Target, the polymerase nucleotidyl transferase domain-containing protein of Thermococcus barophilus: MKDYKKIAEEFGREVSKLLGDQLVKVILFGSVARGKERENSDIDVLIIVRDNSWKIQQDVSGIVLKYLIKYGVYISVKVVTEEEFEIMRDMHSSFYHEVFREGIRIA

Starting nanobody, numbered sequentially along its chain: EVQLVESGGGLVQAGGSLRLFCAASGFTFSDYVTAWLRQAPGKRREWVALIEEDGNTNYADSVKDRFTISRDNAKNTVSLQMNSLKPEDTAIYFCARETDDGGFLWGQGTQVTVSS

In silico complex, binder last:
């Protein structure tokens, strides 16, 4: 079985390099963060940015495709601004709760 | 195309009431968490109220017992009833839906001004 956590950490470093100052943090969540992944699990990643421009979306999509080609692994990415993440926290959204309780910062 | 359009803003005296509406096109409100947020001049945007897919609601402490969020599934609208308005409630009010990709789909906002 692939080392999904190692692949996720590599993805986080590549995202950090590409996005630079726009990146606030990258958080791994879902089954891989819980250590409950199965063969062919997706890797669930939250990317928090300062501004979610077209360029940011295009850059992230390119890396997701690269990892699908290189490892045969789908990285299911959600991109939010820091403002949006704070709103989710203040609303106590179920998504924020999942990320907060179980998430692992990987960049 | 997927859109949110707010309406119902205006000028109101302190102690008064106002009802905001949010209309959706391209999706059904009952499939998503929908929220109202507001941004006062010079301040960060803050959440006000939310309604979940199953109809459960929650409110920020600052508006609890004065504001009521509701959803009309037949009209595919979400509304915010605002009672006992205060000058501090003056803000641009935004309707927002959570997205499948993370973040929010935002409307353009509607101005609410509460005069003292």
């Amino acid at each position: 079985m692939k080392d999904y956590k190692k692949i996720a950490e590599e993805f986080g470093r590549e995202v950090s390099k590409l996005l630079g100052d726009q990146l606030v943090k990258v958080i791994l969540f879902g089954s891989v963060a819980r250590g409950k992944e199965r063969e062919n699990s997706d890797i669930d990643v939250l990317i928090i940015v300062r501004d979610n421009s077209w360029k940011i979306q295009q850059d992230v999509s390119g890396i997701v495709l690269k990892y699908l080609i290189k490892y045969g692994v789908y990285i299911s990415v959600k991109v939010v601004t820091e403002e949006e993440f704070e709103i989710m926290r203040d609303m106590h959204s179920s998504f924020y709760h999942e990320v907060f309780r179980e998430g692992i910062r990987i960049a | 195309e997927v859109q949110l359009v707010e309406s119902g803003g205006g000028l109101v005296q302190a102690g008064g009431s106002l009802r905001l509406f949010c209309a959706a096109s391209g999706f059904t409100f009952s499939d998503y968490v929908t929220a109202w947020l507001r941004q006062a001049p010079g301040k960060r945007r803050e959440w006000v109220a939310l309604i979940e897919e199953d109809g459960n609601t929650n409110y920020a402490d600052s508006v609890k017992d004065r504001f009521t969020i509701s959803r009309d599934n037949a009209k595919n609208t979400v509304s915010l009833q605002m009672n006992s308005l205060k000058p501090e409630d003056t803000a641009i009010y935004f309707c927002a839906r959570e997205t499948d990709d993370g973040g929010f789909l935002w409307g353009q906002g509607t101005q609410v001004t509460v005069s003292s």

All structures and outcomes here come from computation, and none has been measured in an experiment.

## Candidate 1

What do T99R and D101S do in the binder's CDR3 loop, where T99 has no steady contact and D101 grazes target K78 and V79?

The candidate comes out ahead in the prediction, and both edits are kept. S101 forms a backbone-to-backbone hydrogen bond with target V79, R99 brushes target N52, and binder R45 stops packing against target E83. The small, neutral serine may help the loop settle along the target's strand, though neither edit is tested alone.

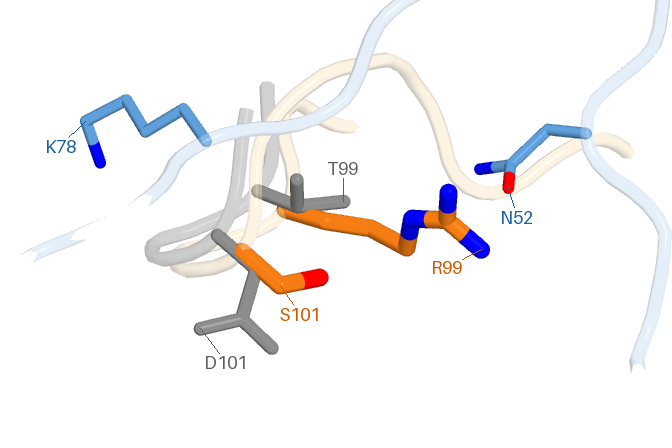
D101S and T99R near target N52 and K78, with old side chains gray, new ones orange and target residues blue. Only one of the repeated predictions is pictured each time, with dashes for its possible hydrogen bonds; the text counts only contacts that most of the models share.

## Candidate 2

What about A35G, R99L, G103A and F104W? A35 rests on target M91, R99 and G103 make only light contacts, and F104 lies against target E84, I87, M88 and M91, its backbone hydrogen-bonded to E84.

This one falls far behind the best design so far, with no reliable binding pose predicted. Tryptophan or the added methyl at 103 may crowd the target's helix.

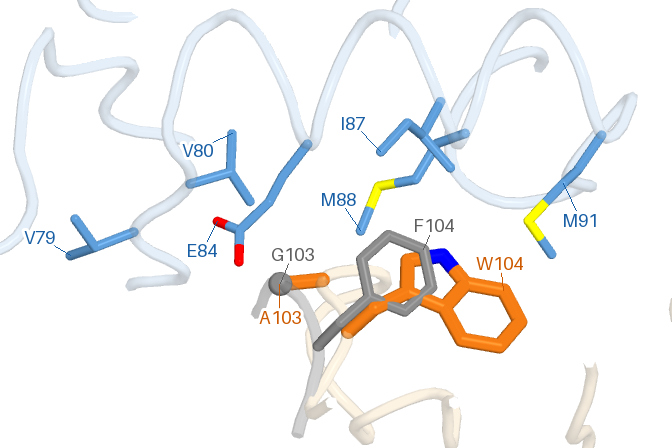
F104W and G103A laid onto the earlier pose, with target V79, E84, I87, M88 and M91.

## Candidate 3

How do V33D, E52D, N58S and D100E fare? Of the old residues, only D100 has a steady contact, a hydrogen bond from its backbone to target K78.

They come out ahead in the prediction, and all four carry forward. E100 keeps that bond, and the other three still lack steady contacts. Binder E98 now packs against target M88 and M91, while binder A35 and L50 ease off M91. Binder R45 gains a backbone hydrogen bond to target E83. The benefit may come from this resettling of the interface.

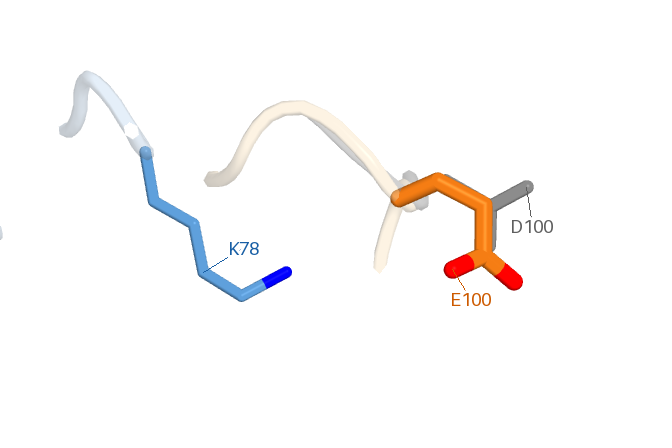
D100E beside target K78.

## Candidate 4

What follows from L50F, G102S, G103P and F104N? L50 grazes target M91, both glycines skim the target's strand, and F104 sits against its helix.

The prediction puts the candidate far behind and cannot place it with confidence. Asparagine gives up the ring's hydrophobic surface, and proline may restrict the loop's shape.

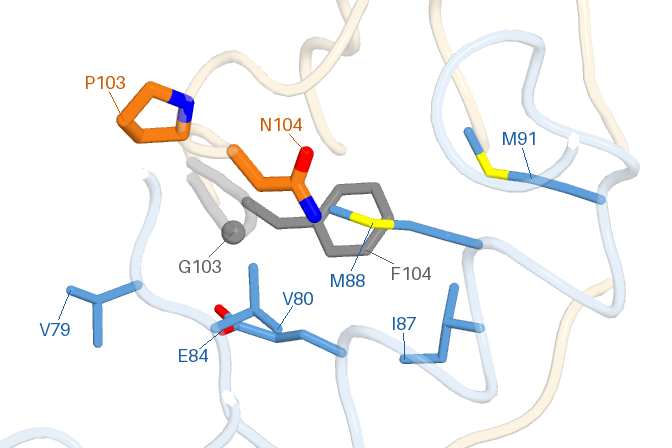
F104N and G103P laid onto the earlier pose, near target V79, E84, I87, M88 and M91.

## Candidate 5

What happens with A35L, E98R, R99K and S101D? A35 brushes target M91, and R99 now has no steady partner. E98 lies against target M88 and M91 and hydrogen-bonds to S93, while S101 pairs with target V79.

The result is behind in the prediction. L35 packs against target M91, D101 keeps the backbone pairing, and binder R45, W47 and L50 make new contacts. However, R98 only grazes target M91 and S93, F104 loses its M91 packing, and R45 loses its backbone bond. These losses seem to outweigh the gains.

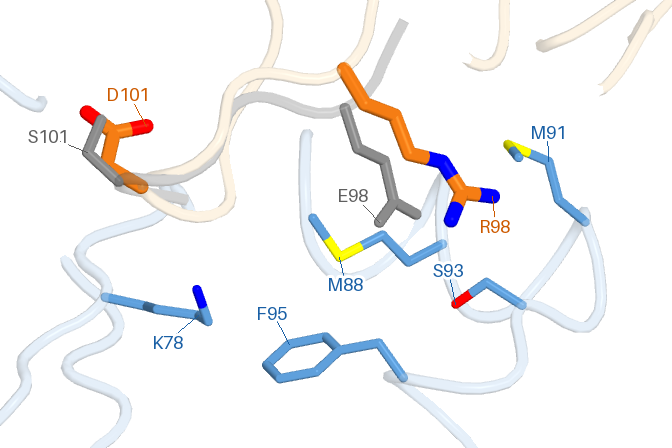
E98R and S101D with target K78, M88, M91 and S93.

## Candidate 6

Where do E98Y, E100T, G103Y and F104R lead? E98 and F104 share target M88 and M91, E100 bonds to target K78, and G103 lightly touches the target's strand and helix.

They land far behind in the prediction, without a dependable pose. Changing both residues that cover the methionines probably disrupts the central packing.

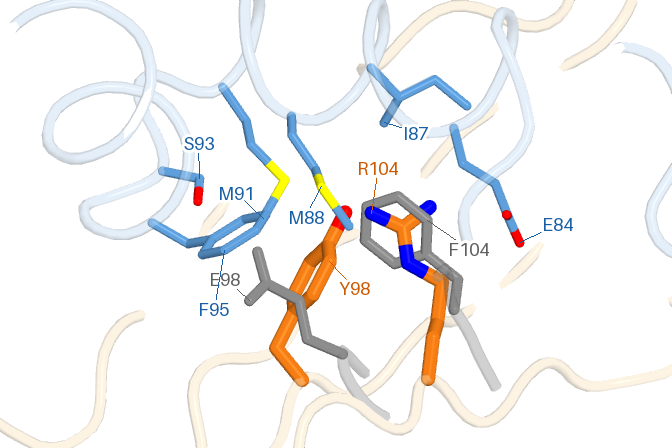
F104R and E98Y laid onto the earlier pose, with target I87, M88, M91 and S93.

## Candidate 7

What do E98D and G102Y change, given that E98 reaches target M88, M91 and S93 while G102 skims target K78, V79 and V80?

The pair comes out far behind in the prediction, despite new contacts. D98 forms a salt bridge with target K78, Y102 packs against target Q57 and V79 and hydrogen-bonds to S61, and binder G103 pairs with the backbone of target V79. Yet residue 98 leaves the methionines and binder F104 loses its M91 packing, suggesting that this patch matters more than the added contacts.

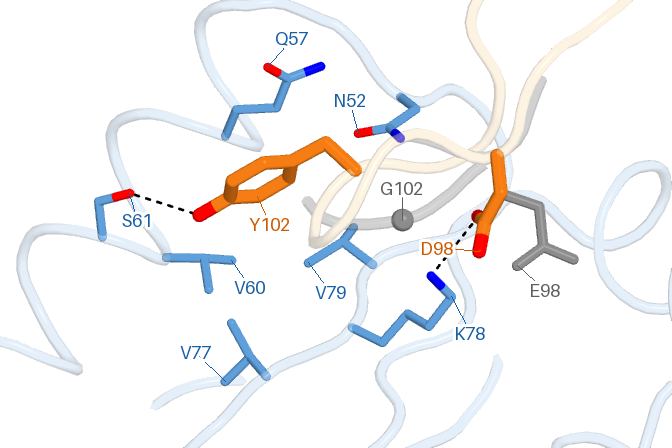
G102Y and E98D near target Q57, S61, K78 and V79, with the old binder laid onto the new pose.

## Candidate 8

How about L50V and G103P, where L50 grazes target M91 and G103 brushes target V79, V80, E84 and M88?

Far behind is where the prediction leaves them, and no clear pose emerges. Proline lacks glycine's flexibility and backbone NH, so it may distort the loop even with F104 intact. L50V could also contribute.

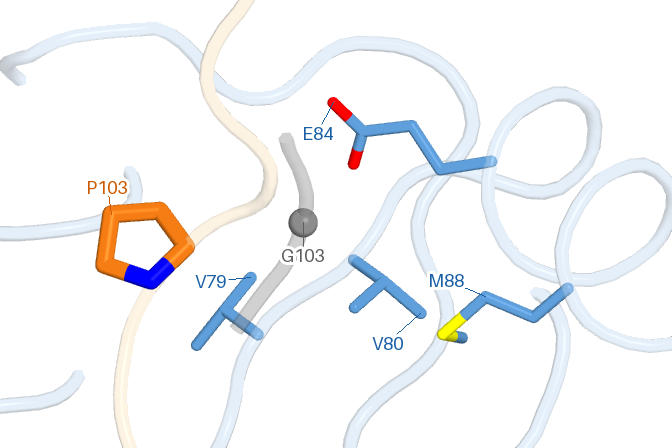
G103P beside target V79, V80, E84 and M88.

## Candidate 9

What comes of L50Y, E98M, G102E and G103H? E98 contacts target M88, M91 and S93, and the other three touch the target only lightly.

The candidate trails far behind in the prediction, its placement uncertain. Methionine is a poor hydrogen-bond partner for S93, and larger residues may not fit where the glycines sit.

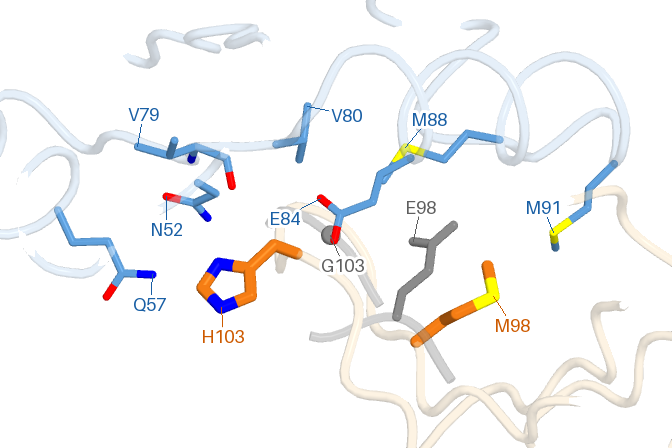
G103H and E98M with target V79, E84, M88 and M91.

## Candidate 10

How does the design respond to L50F, R99I, S101T and F104Y? L50 and R99 have little or no contact, S101 pairs with target V79, and F104 covers the target's helix.

It drops far behind in the prediction and has no trustworthy pose. Even tyrosine's extra hydroxyl may be unwelcome on this nonpolar patch, although the other edits cloud that reading.

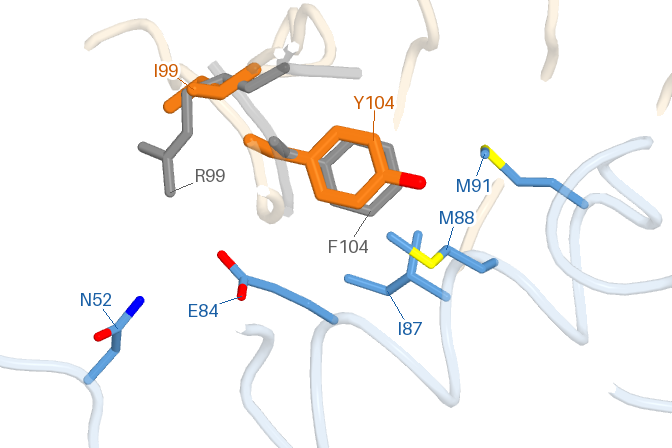
F104Y and R99I with target N52, I87, M88 and M91.

## Candidate 11

What is the effect of S30G, T34V, E53T and N56D, at CDR1 and CDR2 positions with no steady target contact?

This set comes out ahead in the prediction and joins the best design so far. The new residues make no steady contact either, so contacts do not explain the gain.

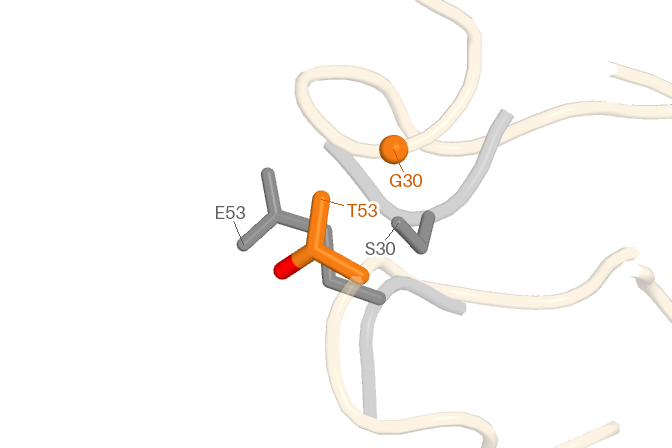
S30G and E53T, with no target residue close enough to draw.

## Candidate 12

What about L50Y, E98H, S101Q and F104I? L50 brushes target M91, S101 pairs with target V79, and E98 and F104 rest on target M88 and M91.

In the prediction they come out far behind, with no settled pose. Isoleucine is hydrophobic, but its branched shape may substitute poorly for a flat ring, especially with E98 also changed.

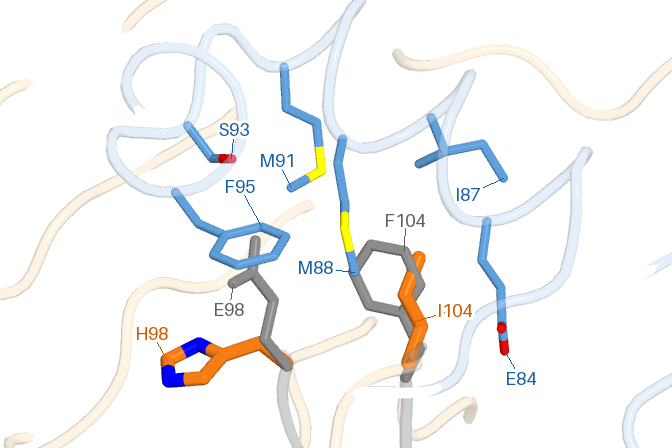
F104I and E98H near target I87, M88, M91 and S93.

## Candidate 13

What do S101R and G102K do, where S101 pairs with target V79 and G102 skims the same strand?

They put the design far behind in the prediction. R101 keeps the backbone bond, and K102 only brushes target Q57, V79 and E84. Binder E98 loses its packing on target M88 and its bond to S93. Two long, positive side chains near target K78 may shift the loop.

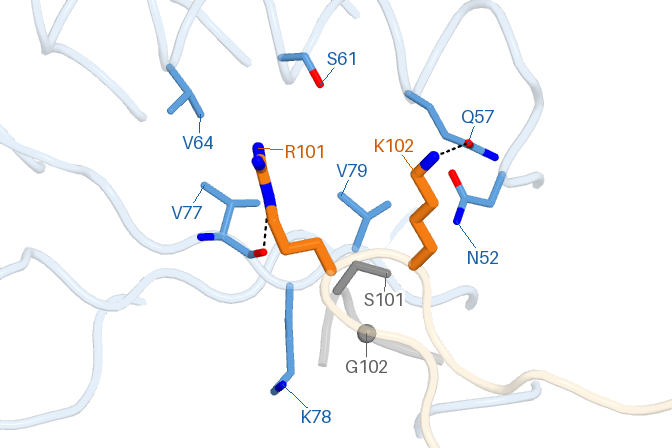
S101R and G102K with target Q57, K78 and V79.

## Candidate 14

How do E98D, E100D, S101Q and G103R turn out? E98 reaches target M88, M91 and S93, E100 and S101 bond to the target's strand, and G103 grazes it.

The prediction finds no convincing pose and ranks them far behind. Aspartate may be too short at 98, as candidate 7 also suggests, and arginine too bulky at 103.

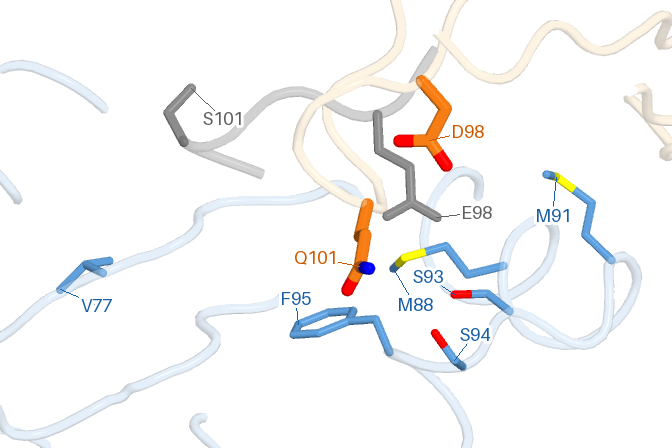
E98D and S101Q near target V77, M88, M91 and S93.

## Candidate 15

And E98S, S101V, G102A and G103L? E98 lies on the target's methionines, S101 pairs with target V79, and the glycines lightly touch that strand.

These come out far behind in the prediction, with the pose unresolved. Serine probably lacks glutamate's reach, and replacing both glycines may stiffen the loop.

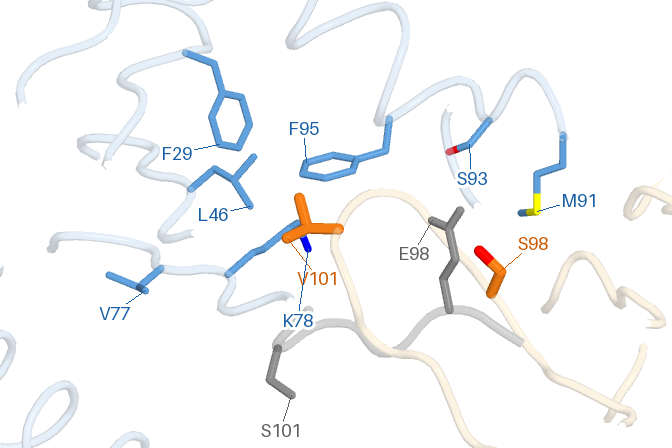
S101V and E98S laid onto the earlier pose, with target V77, K78, M91 and S93.

## Candidate 16

What results from E100L, G102A, G103K and F104T? E100 bonds to target K78, the glycines brush target V79 and V80, and F104 lies against the target's helix.

The candidate ends far behind in the prediction and cannot be placed reliably. Threonine offers much less packing surface than phenylalanine, which may compound the loss of the glycines.

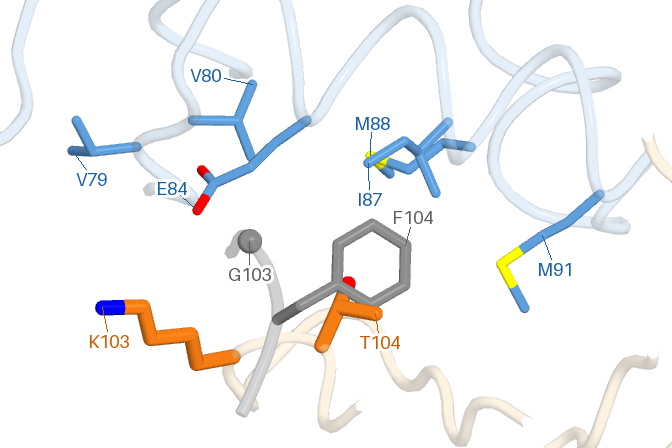
F104T and G103K with target V79, E84, I87, M88 and M91.

## Candidate 17

How do binder edits F29L, G30S, T53D and F104K fare? Only F104 has steady contacts, with target E84, I87, M88 and M91.

They come out far behind in the prediction, again without a reliable pose. A charged lysine on the hydrophobic patch is the likeliest cause, though the other edits could alter loop structure.

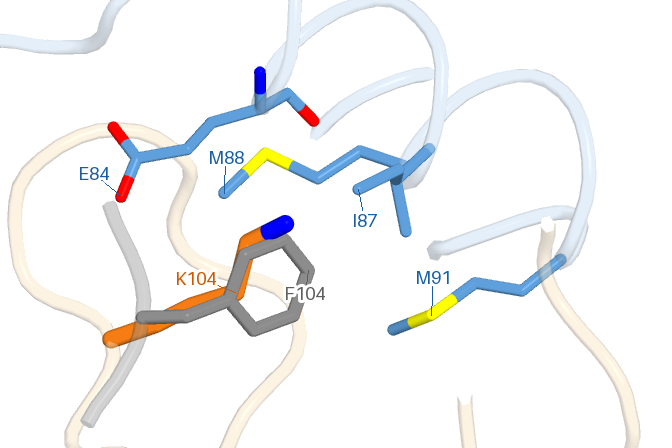
F104K laid onto the earlier pose, beside target E84, I87, M88 and M91.

## What do the predictions favor?

Candidate 11 is the best overall, carrying S30G, V33D, T34V, E52D, E53T, N56D, N58S, T99R, D100E and D101S. It comes out far ahead of the start, and its predicted interface is moderately confident.

Final design: EVQLVESGGGLVQAGGSLRLFCAASGFTFGDYDVAWLRQAPGKRREWVALIDTDGDTSYADSVKDRFTISRDNAKNTVSLQMNSLKPEDTAIYFCARERESGGFLWGQGTQVTVSS

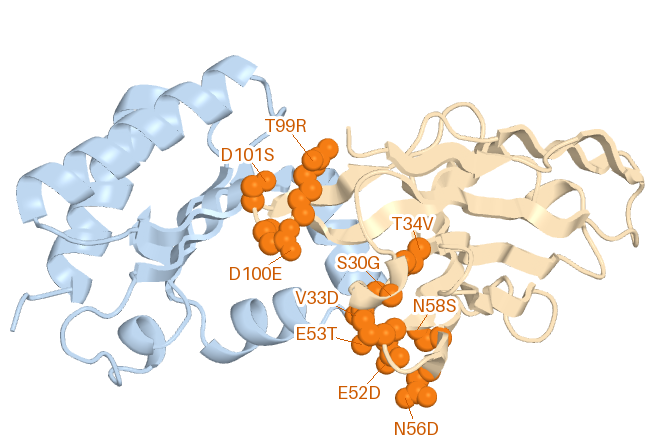
The final complex, with the target pale blue, the binder pale orange and side chains that differ from the start as orange spheres.

The predictions favor covering the target's hydrophobic I87, M88 and M91 with phenylalanine at binder position 104 and glutamate at 98, which is long enough to pack there and also reach target S93. Binder E100 and S101 hold target K78 and V79 through backbone bonds, so loop shape probably matters most there. The framework adds hydrophobic L37 against target I87, aromatic W47 against target D90 and M91, positive R44 paired with target E86, and a backbone bond from R45 to target E83.

The predictions also favor keeping glycine at 102 and 103. Every candidate that replaces G103 or F104 loses a reliable pose, although each carries other edits too. They argue against bulk or rigidity in this part of CDR3, and against trading the packing on the target's methionines for contacts elsewhere.